Engineer: The target is cytochrome c from Chitinilyticum piscinae. Its mostly helical site mixes greasy side chains with charges of both signs, so how does an 80-residue minibinder cover the former while accommodating the latter?

The target sequence is MPRTVLTMAAIFALAACGDEESTPRKQRKPIFKDMLRQSEFIYGSVNGKDPFDPQKVAAAATALQQLAAQPWPLYAELQNPQADHANARIVQAPEEFRRKAAELQRQASALAAVTRSGNPELIRPAIGQLQQSCTSCHDQFRKRGN

The starting binder is MSYAELVEELDKLAEEAKKTGSDEAYDAFMKKFNYIKDKLAAGEDEPDEKKKKAREEAEDAIEHLKFKVKSFFALNNDDF

A model of the two together, with the target as the first chain:
Amino acid sequence: MPRTVLTMAAIFALAACGDEESTPRKQRKPIFKDMLRQSEFIYGSVNGKDPFDPQKVAAAATALQQLAAQPWPLYAELQNPQADHANARIVQAPEEFRRKAAELQRQASALAAVTRSGNPELIRPAIGQLQQSCTSCHDQFRKRGN
Amino acid sequence: MSYAELVEELDKLAEEAKKTGSDEAYDAFMKKFNYIKDKLAAGEDEPDEKKKKAREEAEDAIEHLKFKVKSFFALNNDDF
């Protein structure tokens, strides 16, 4: 009696498709964690918590600028409002979410430019503005509210 | 009563919120944050340069504490 074992392999391959949607959130999380690390290093350096090293601060701001562009393509709900685990606040206001993302990127670019001056008096307000752009997005789009 | 003492109290609530990760601790932090924010706003027209600087430093400090707490909850709860 021949066995139809080959059909069992095809069934198992279909079961793996359910995990693909959780991957973009897993990819976003380390990007946001790295942005937080760079942001806090700059903040600590210009607010007397850590020694001020202008080369390290400028490098951190450049890294933050590069990171600030990376999360947004990983939001499947911007392309498909029916995406698995879609954030309802983003689905209801996708253009406002894009505007908040663009503001963060603009603030990260401004910070990177200011850090090249090596002047902590100029950097301090710039890192404050960047961090406010972070909380502004959190206040509107975090699933559990403000 | 001083701005510095209020900031210290908020810092303790921020640490408790990060330690527990609980919605109750988050809400207690935000309630205290809003109270201090209102106190700082009431002093906005202060002419004394030392008191004006202390208010500005306190405002910057509490805004940074809010940033840290909100970032912690967003990252640890996959809220974002």

Analyst: Initially, its third helix and tail supply the contacts. All structures and binding outcomes here are model predictions, not experimental findings.

Engineer: In the first round, which way does affinity move with D23H?

Analyst: Downward, in the prediction. Binder Asp23, in the second helix, only grazes target Arg144, and histidine makes no stable contact. Losing a negative charge near that arginine may be the cost.

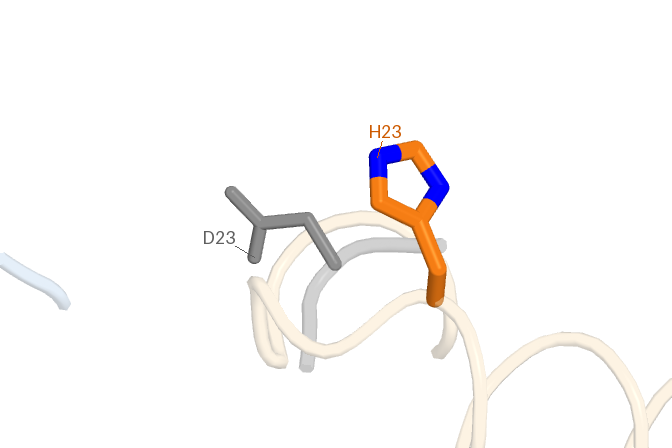
D23H, with the old side chain gray and the new one orange; target residues, blue in close-ups, are too distant to appear. Here and below, any dashes link polar atoms that lie close in one sampled model; the description keeps to bonds found in a majority of the models.

Engineer: How does Y26H/N76T compare with the starting design?

Analyst: It probably underperforms by a wide margin, with no reliable pose. Binder Tyr26 only brushes target Arg142 and Asn146, and binder Asn76 has no lasting contact, so the interface doesn't explain the drop.

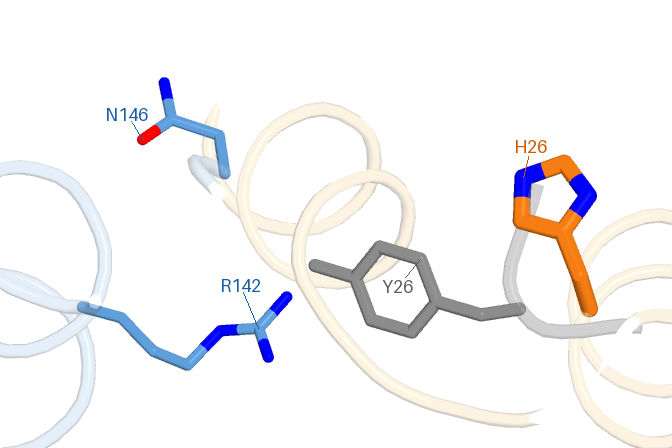
Y26H laid onto the earlier pose, with target Arg142 and Asn146.

Engineer: If we make D60I, do we lose affinity?

Analyst: No, predicted affinity is kept. Binder Asp60 skims target Tyr43, and isoleucine skims Tyr43 and Asn47, apparently too peripheral to matter. The starting design stays.

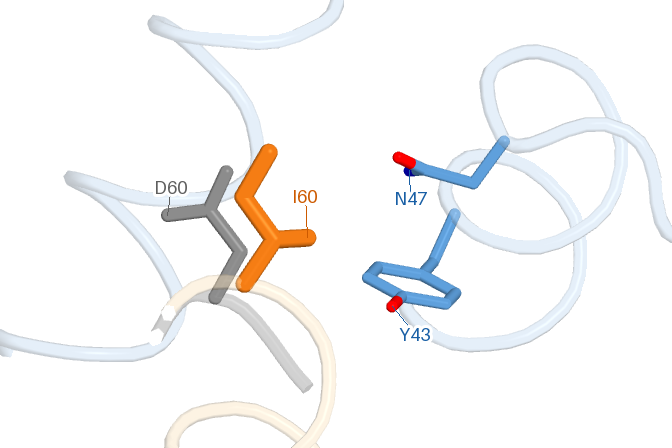
D60I with target Tyr43 and Asn47.

Engineer: Is K70P/F80M a tighter or looser binder?

Analyst: Far looser, by prediction, and its pose is uncertain. Originally, binder Lys70 forms a salt bridge with target Asp139, and the terminal Phe80 rests against target Phe32, Cys137 and His138. Proline may disrupt the third helix and methionine lacks the ring, but their effects can't be separated.

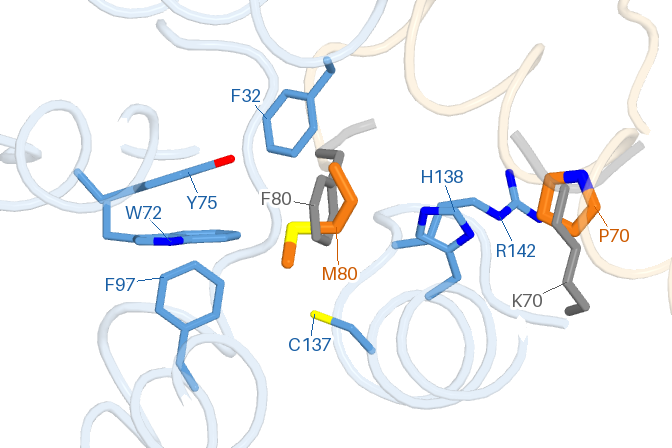
K70P/F80M with target residues including Phe32, Cys137 and His138.

Engineer: What happens to binding with L75I?

Analyst: It probably improves, making this the best design so far. Binder Leu75, in the third helix, touches target Phe32 and Lys33. Isoleucine extends that packing to Lys29 and Leu36, which seems to outweigh losing a backbone hydrogen bond and binder Asp78's salt bridge, both to target Lys29.

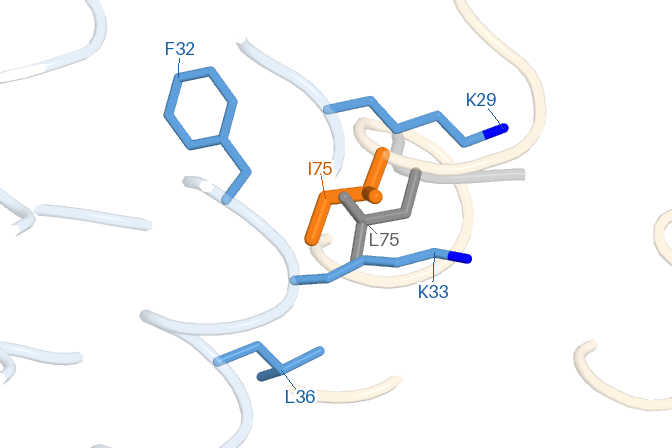
L75I with target Lys29, Phe32, Lys33 and Leu36.

Engineer: Building on that, where does F67I take affinity?

Analyst: Down, as modelled. Binder Phe67 lies against target Leu36, Gln131 and Cys134. Isoleucine touches Gln131 and Thr135 but loses Leu36 and Cys134, suggesting it can't span what the ring does.

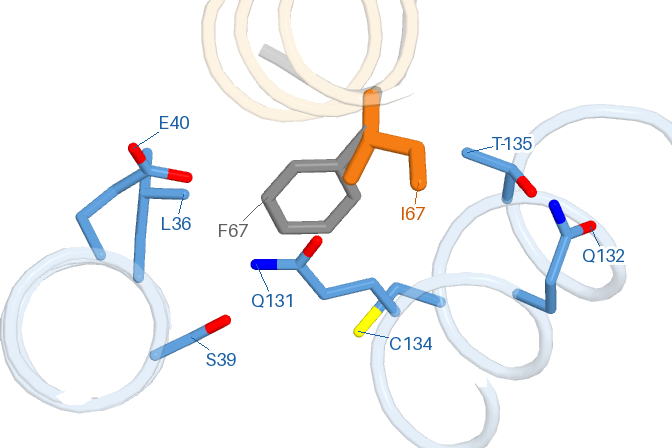
F67I with target residues including Leu36, Gln131, Cys134 and Thr135.

Engineer: How does F80K fare against the best design so far?

Analyst: It probably does far worse, leaving no dependable pose. Binder Phe80 nestles among target Phe32, Cys137, His138, Phe141 and Arg142, a largely aromatic pocket that presumably resists a positive charge.

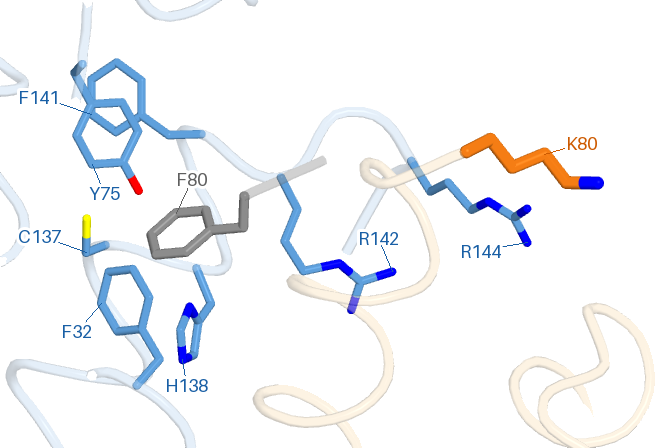
F80K laid onto the earlier pose, with target residues including Phe32, His138 and Phe141.

Engineer: Does S71D cost us affinity?

Analyst: Yes, computed affinity falls. Binder Ser71 touches target Leu36, and aspartate keeps that contact while adding a hydrogen bond to target His138. Holding a short, charged side chain beside leucine may cost more than the bond returns.

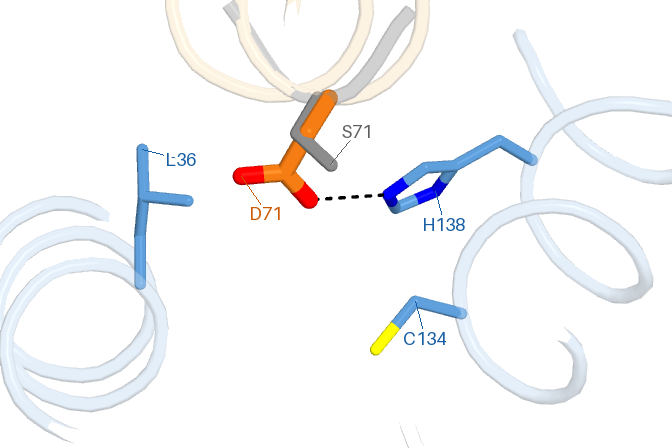
S71D with target Leu36, Cys134 and His138.

Engineer: Is the I75T variant tighter or looser?

Analyst: Looser, in the model. Threonine keeps target Phe32 and Lys33 but loses Lys29 and Leu36. It branches like isoleucine, so nonpolar bulk appears to matter beyond branching alone.

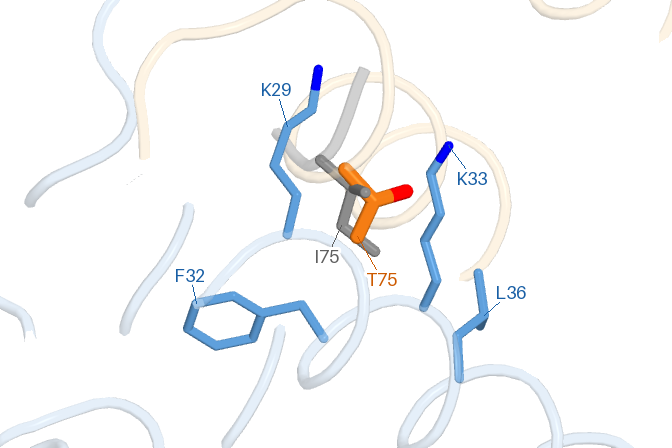
I75T with target Lys29, Phe32, Lys33 and Leu36.

Engineer: What happens when the binder carries K70Q?

Analyst: Binding probably improves, and the mutation joins L75I. Binder Lys70 pairs with target Asp139 but also sits near the like-charged Arg142. Neutral glutamine plausibly relieves that repulsion while hydrogen-bonding to Asp139 and contacting Thr135 and His138. Binder Lys66 takes over the salt bridge to Asp139, and binder Asp23 forms one with Arg142.

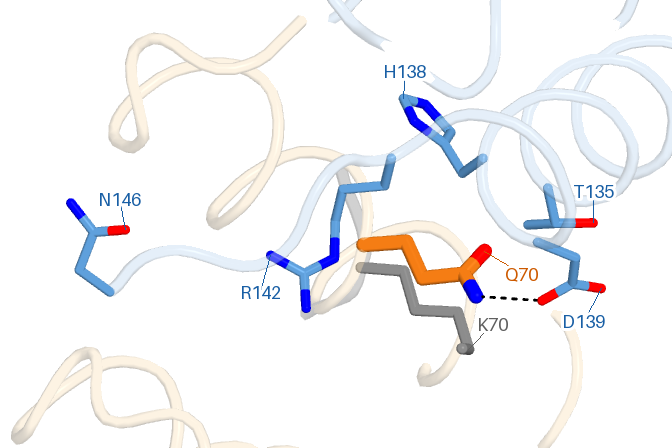
K70Q with target residues including Thr135, His138, Asp139 and Arg142.

Engineer: In the next round, which way does K66E move affinity?

Analyst: Downward, by prediction. Binder Lys66 loses its contact with target Thr135 and its salt bridge to Asp139. Glutamate puts negative beside negative, the likely penalty.

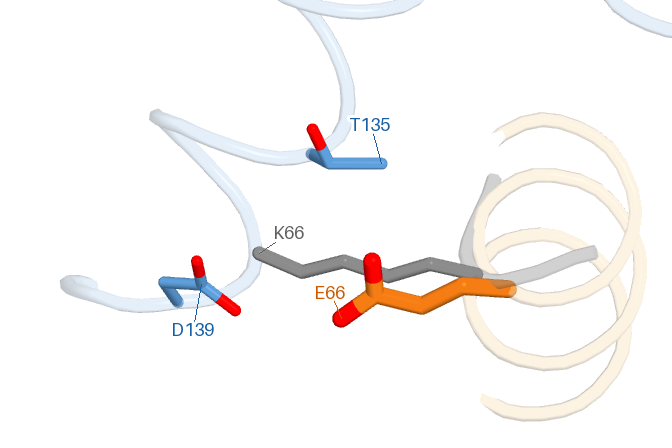
K66E with target Thr135 and Asp139.

Engineer: How does F67V/F73Y measure up?

Analyst: It probably falls far short. At binder position 67, valine keeps target Gln131 and Thr135 but gives up Leu36, Glu40 and Cys134. Binder Phe73 leans on target Arg142, which tyrosine hardly reaches. The valine result echoes F67I, though either mutation could contribute.

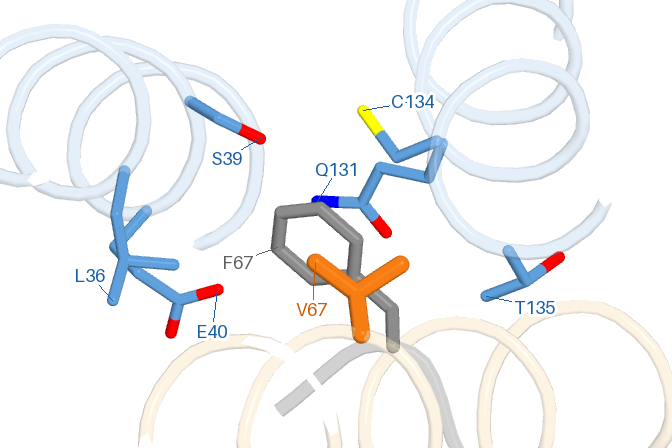
F67V with target residues including Leu36, Glu40 and Cys134.

Engineer: Do we lose affinity with H64V/S71H?

Analyst: Yes, predicted affinity falls sharply, and no trustworthy pose emerges. Binder His64 hydrogen-bonds to target Glu40 and lies against Tyr43. Valine can't make that bond, and histidine at 71 may crowd target Leu36, but neither is tested alone.

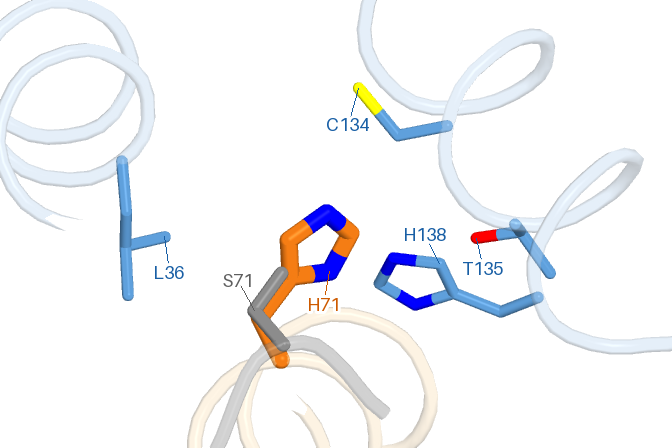
S71H with target Leu36, Cys134, Thr135 and His138.

Engineer: Does Q70E bind more tightly or more loosely?

Analyst: More loosely, as computed. Glutamate gains a salt bridge to target Arg142, but trades binder Gln70's hydrogen bond to Asp139 for a like-charge encounter. Between these opposite target charges, either sign seems to repel one neighbor.

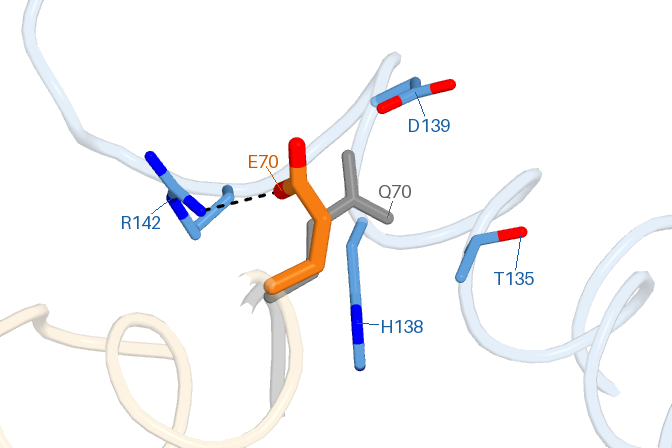
Q70E with target Thr135, His138, Asp139 and Arg142.

Engineer: What does D78Y do to binding?

Analyst: It probably stays level. Binder Asp78, at the end of the third helix, touches target Arg25. Tyrosine also reaches Lys29, without evident benefit, so aspartate stays.

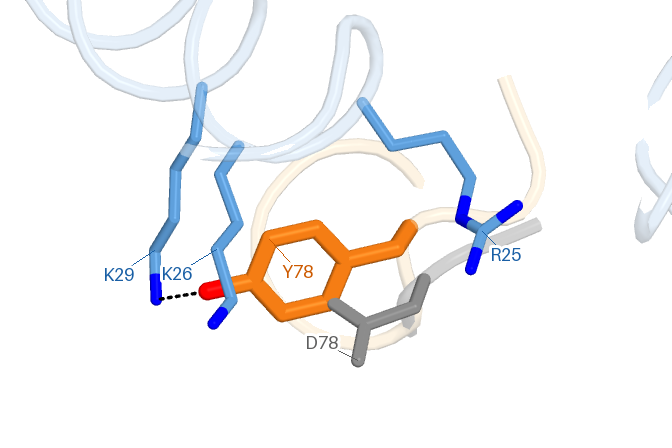
D78Y with target Arg25, Lys26 and Lys29.

Engineer: Where does affinity go with S71E?

Analyst: It stays put in the prediction, so serine remains. Like aspartate, glutamate keeps target Leu36 and adds a hydrogen bond to His138. Its extra length may place the charge more comfortably, though these contacts don't distinguish the two.

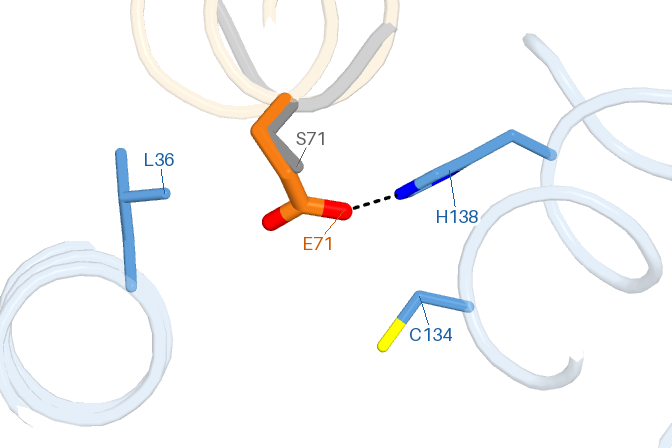
S71E with target Leu36, Cys134 and His138.

Engineer: How does F80G compare with the best design so far?

Analyst: It probably underperforms. Binder Phe80's packing against target Phe32, Cys137 and His138 disappears, along with its backbone hydrogen bond to Arg28. Glycine has no side chain to fill the pocket.

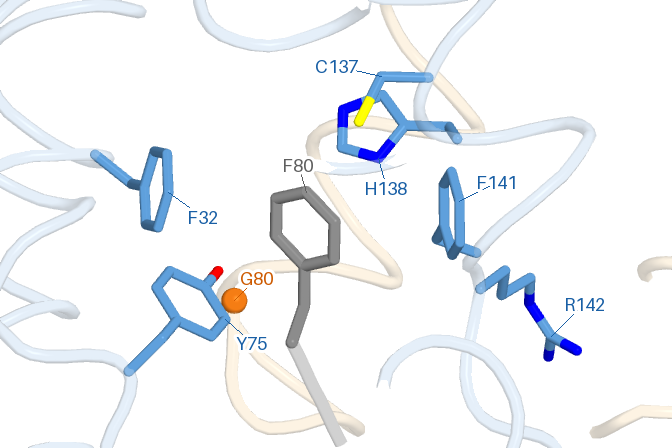
F80G with target residues including Phe32, Cys137 and His138.

Engineer: If we make Y26F/N77I, does affinity suffer?

Analyst: No, we gain predicted affinity, and both mutations carry forward. Binder Phe26 settles against target Arg142, which tyrosine only grazed, and binder Asp78 gains a salt bridge to that arginine. Binder Asn77 just brushed it, and Ile77 has no steady target contact. The ring packing is a plausible cause, but neither mutation is isolated.

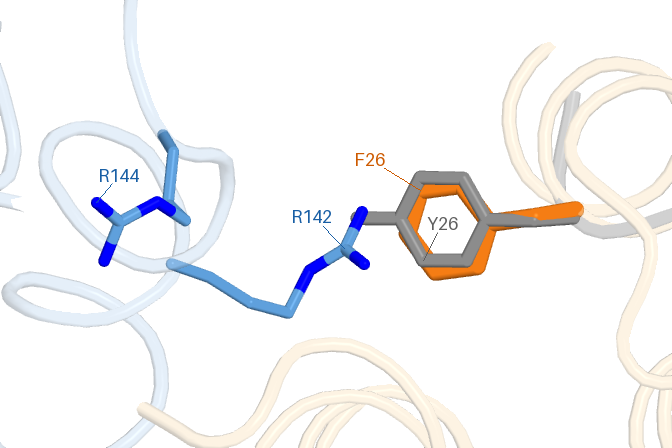
Y26F with target Arg142 and Arg144.

Engineer: And is F80L tighter or looser?

Analyst: Looser, according to the model. Leucine retains target Phe32 and the backbone bond to Arg28, but loses Tyr75, Phe97, His138, Phe141 and Arg142. Being greasy apparently isn't enough here.

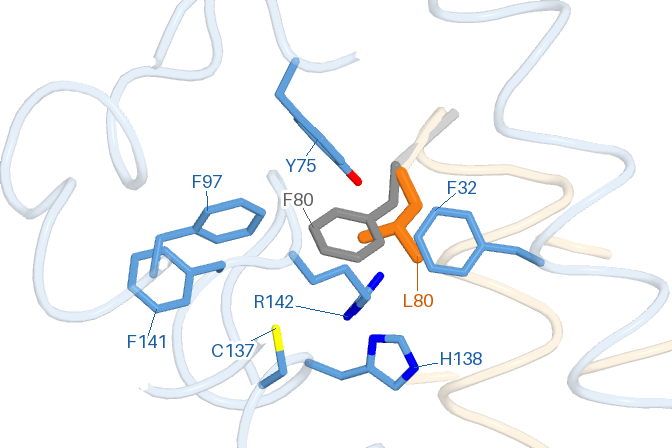
F80L with target residues including Phe32, Tyr75, Phe97 and Phe141.

Engineer: Which design comes out best overall?

Analyst: The one carrying Y26F/K70Q/L75I/N77I, predicted to bind far better than the start, with a confidently modelled interface.

Its sequence is MSYAELVEELDKLAEEAKKTGSDEAFDAFMKKFNYIKDKLAAGEDEPDEKKKKAREEAEDAIEHLKFKVQSFFAINIDDF

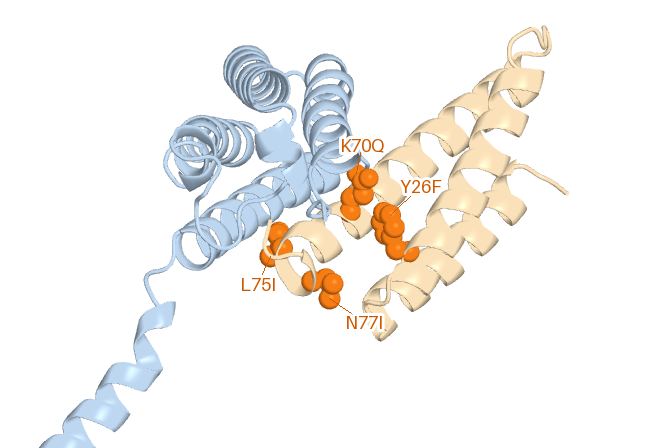
The final complex, with the target pale blue, the binder pale orange and the changed side chains as orange spheres.

Engineer: So what does this target want from a binder?

Analyst: The predictions favor phenylalanine at binder position 80, in the pocket around target Phe32 and His138, and at 67, spanning target Leu36 and Cys134. Isoleucine at 75 best covers the patch from target Lys29 to Leu36.

Near target Asp139, they favor a positive lysine at binder position 66 and a neutral glutamine at 70, which also borders target Arg142. Binder Phe26 and Phe73 against that arginine, and His64 bonded to target Glu40, belong to the favored design, though their evidence comes from paired mutations.

They disfavor shrinking the nonpolar anchors, a charge at binder position 70 or 80, glutamate at 66, aspartate at 71 and histidine at 23. Added contacts alone, as with Glu71 or Tyr78, bring no predicted gain.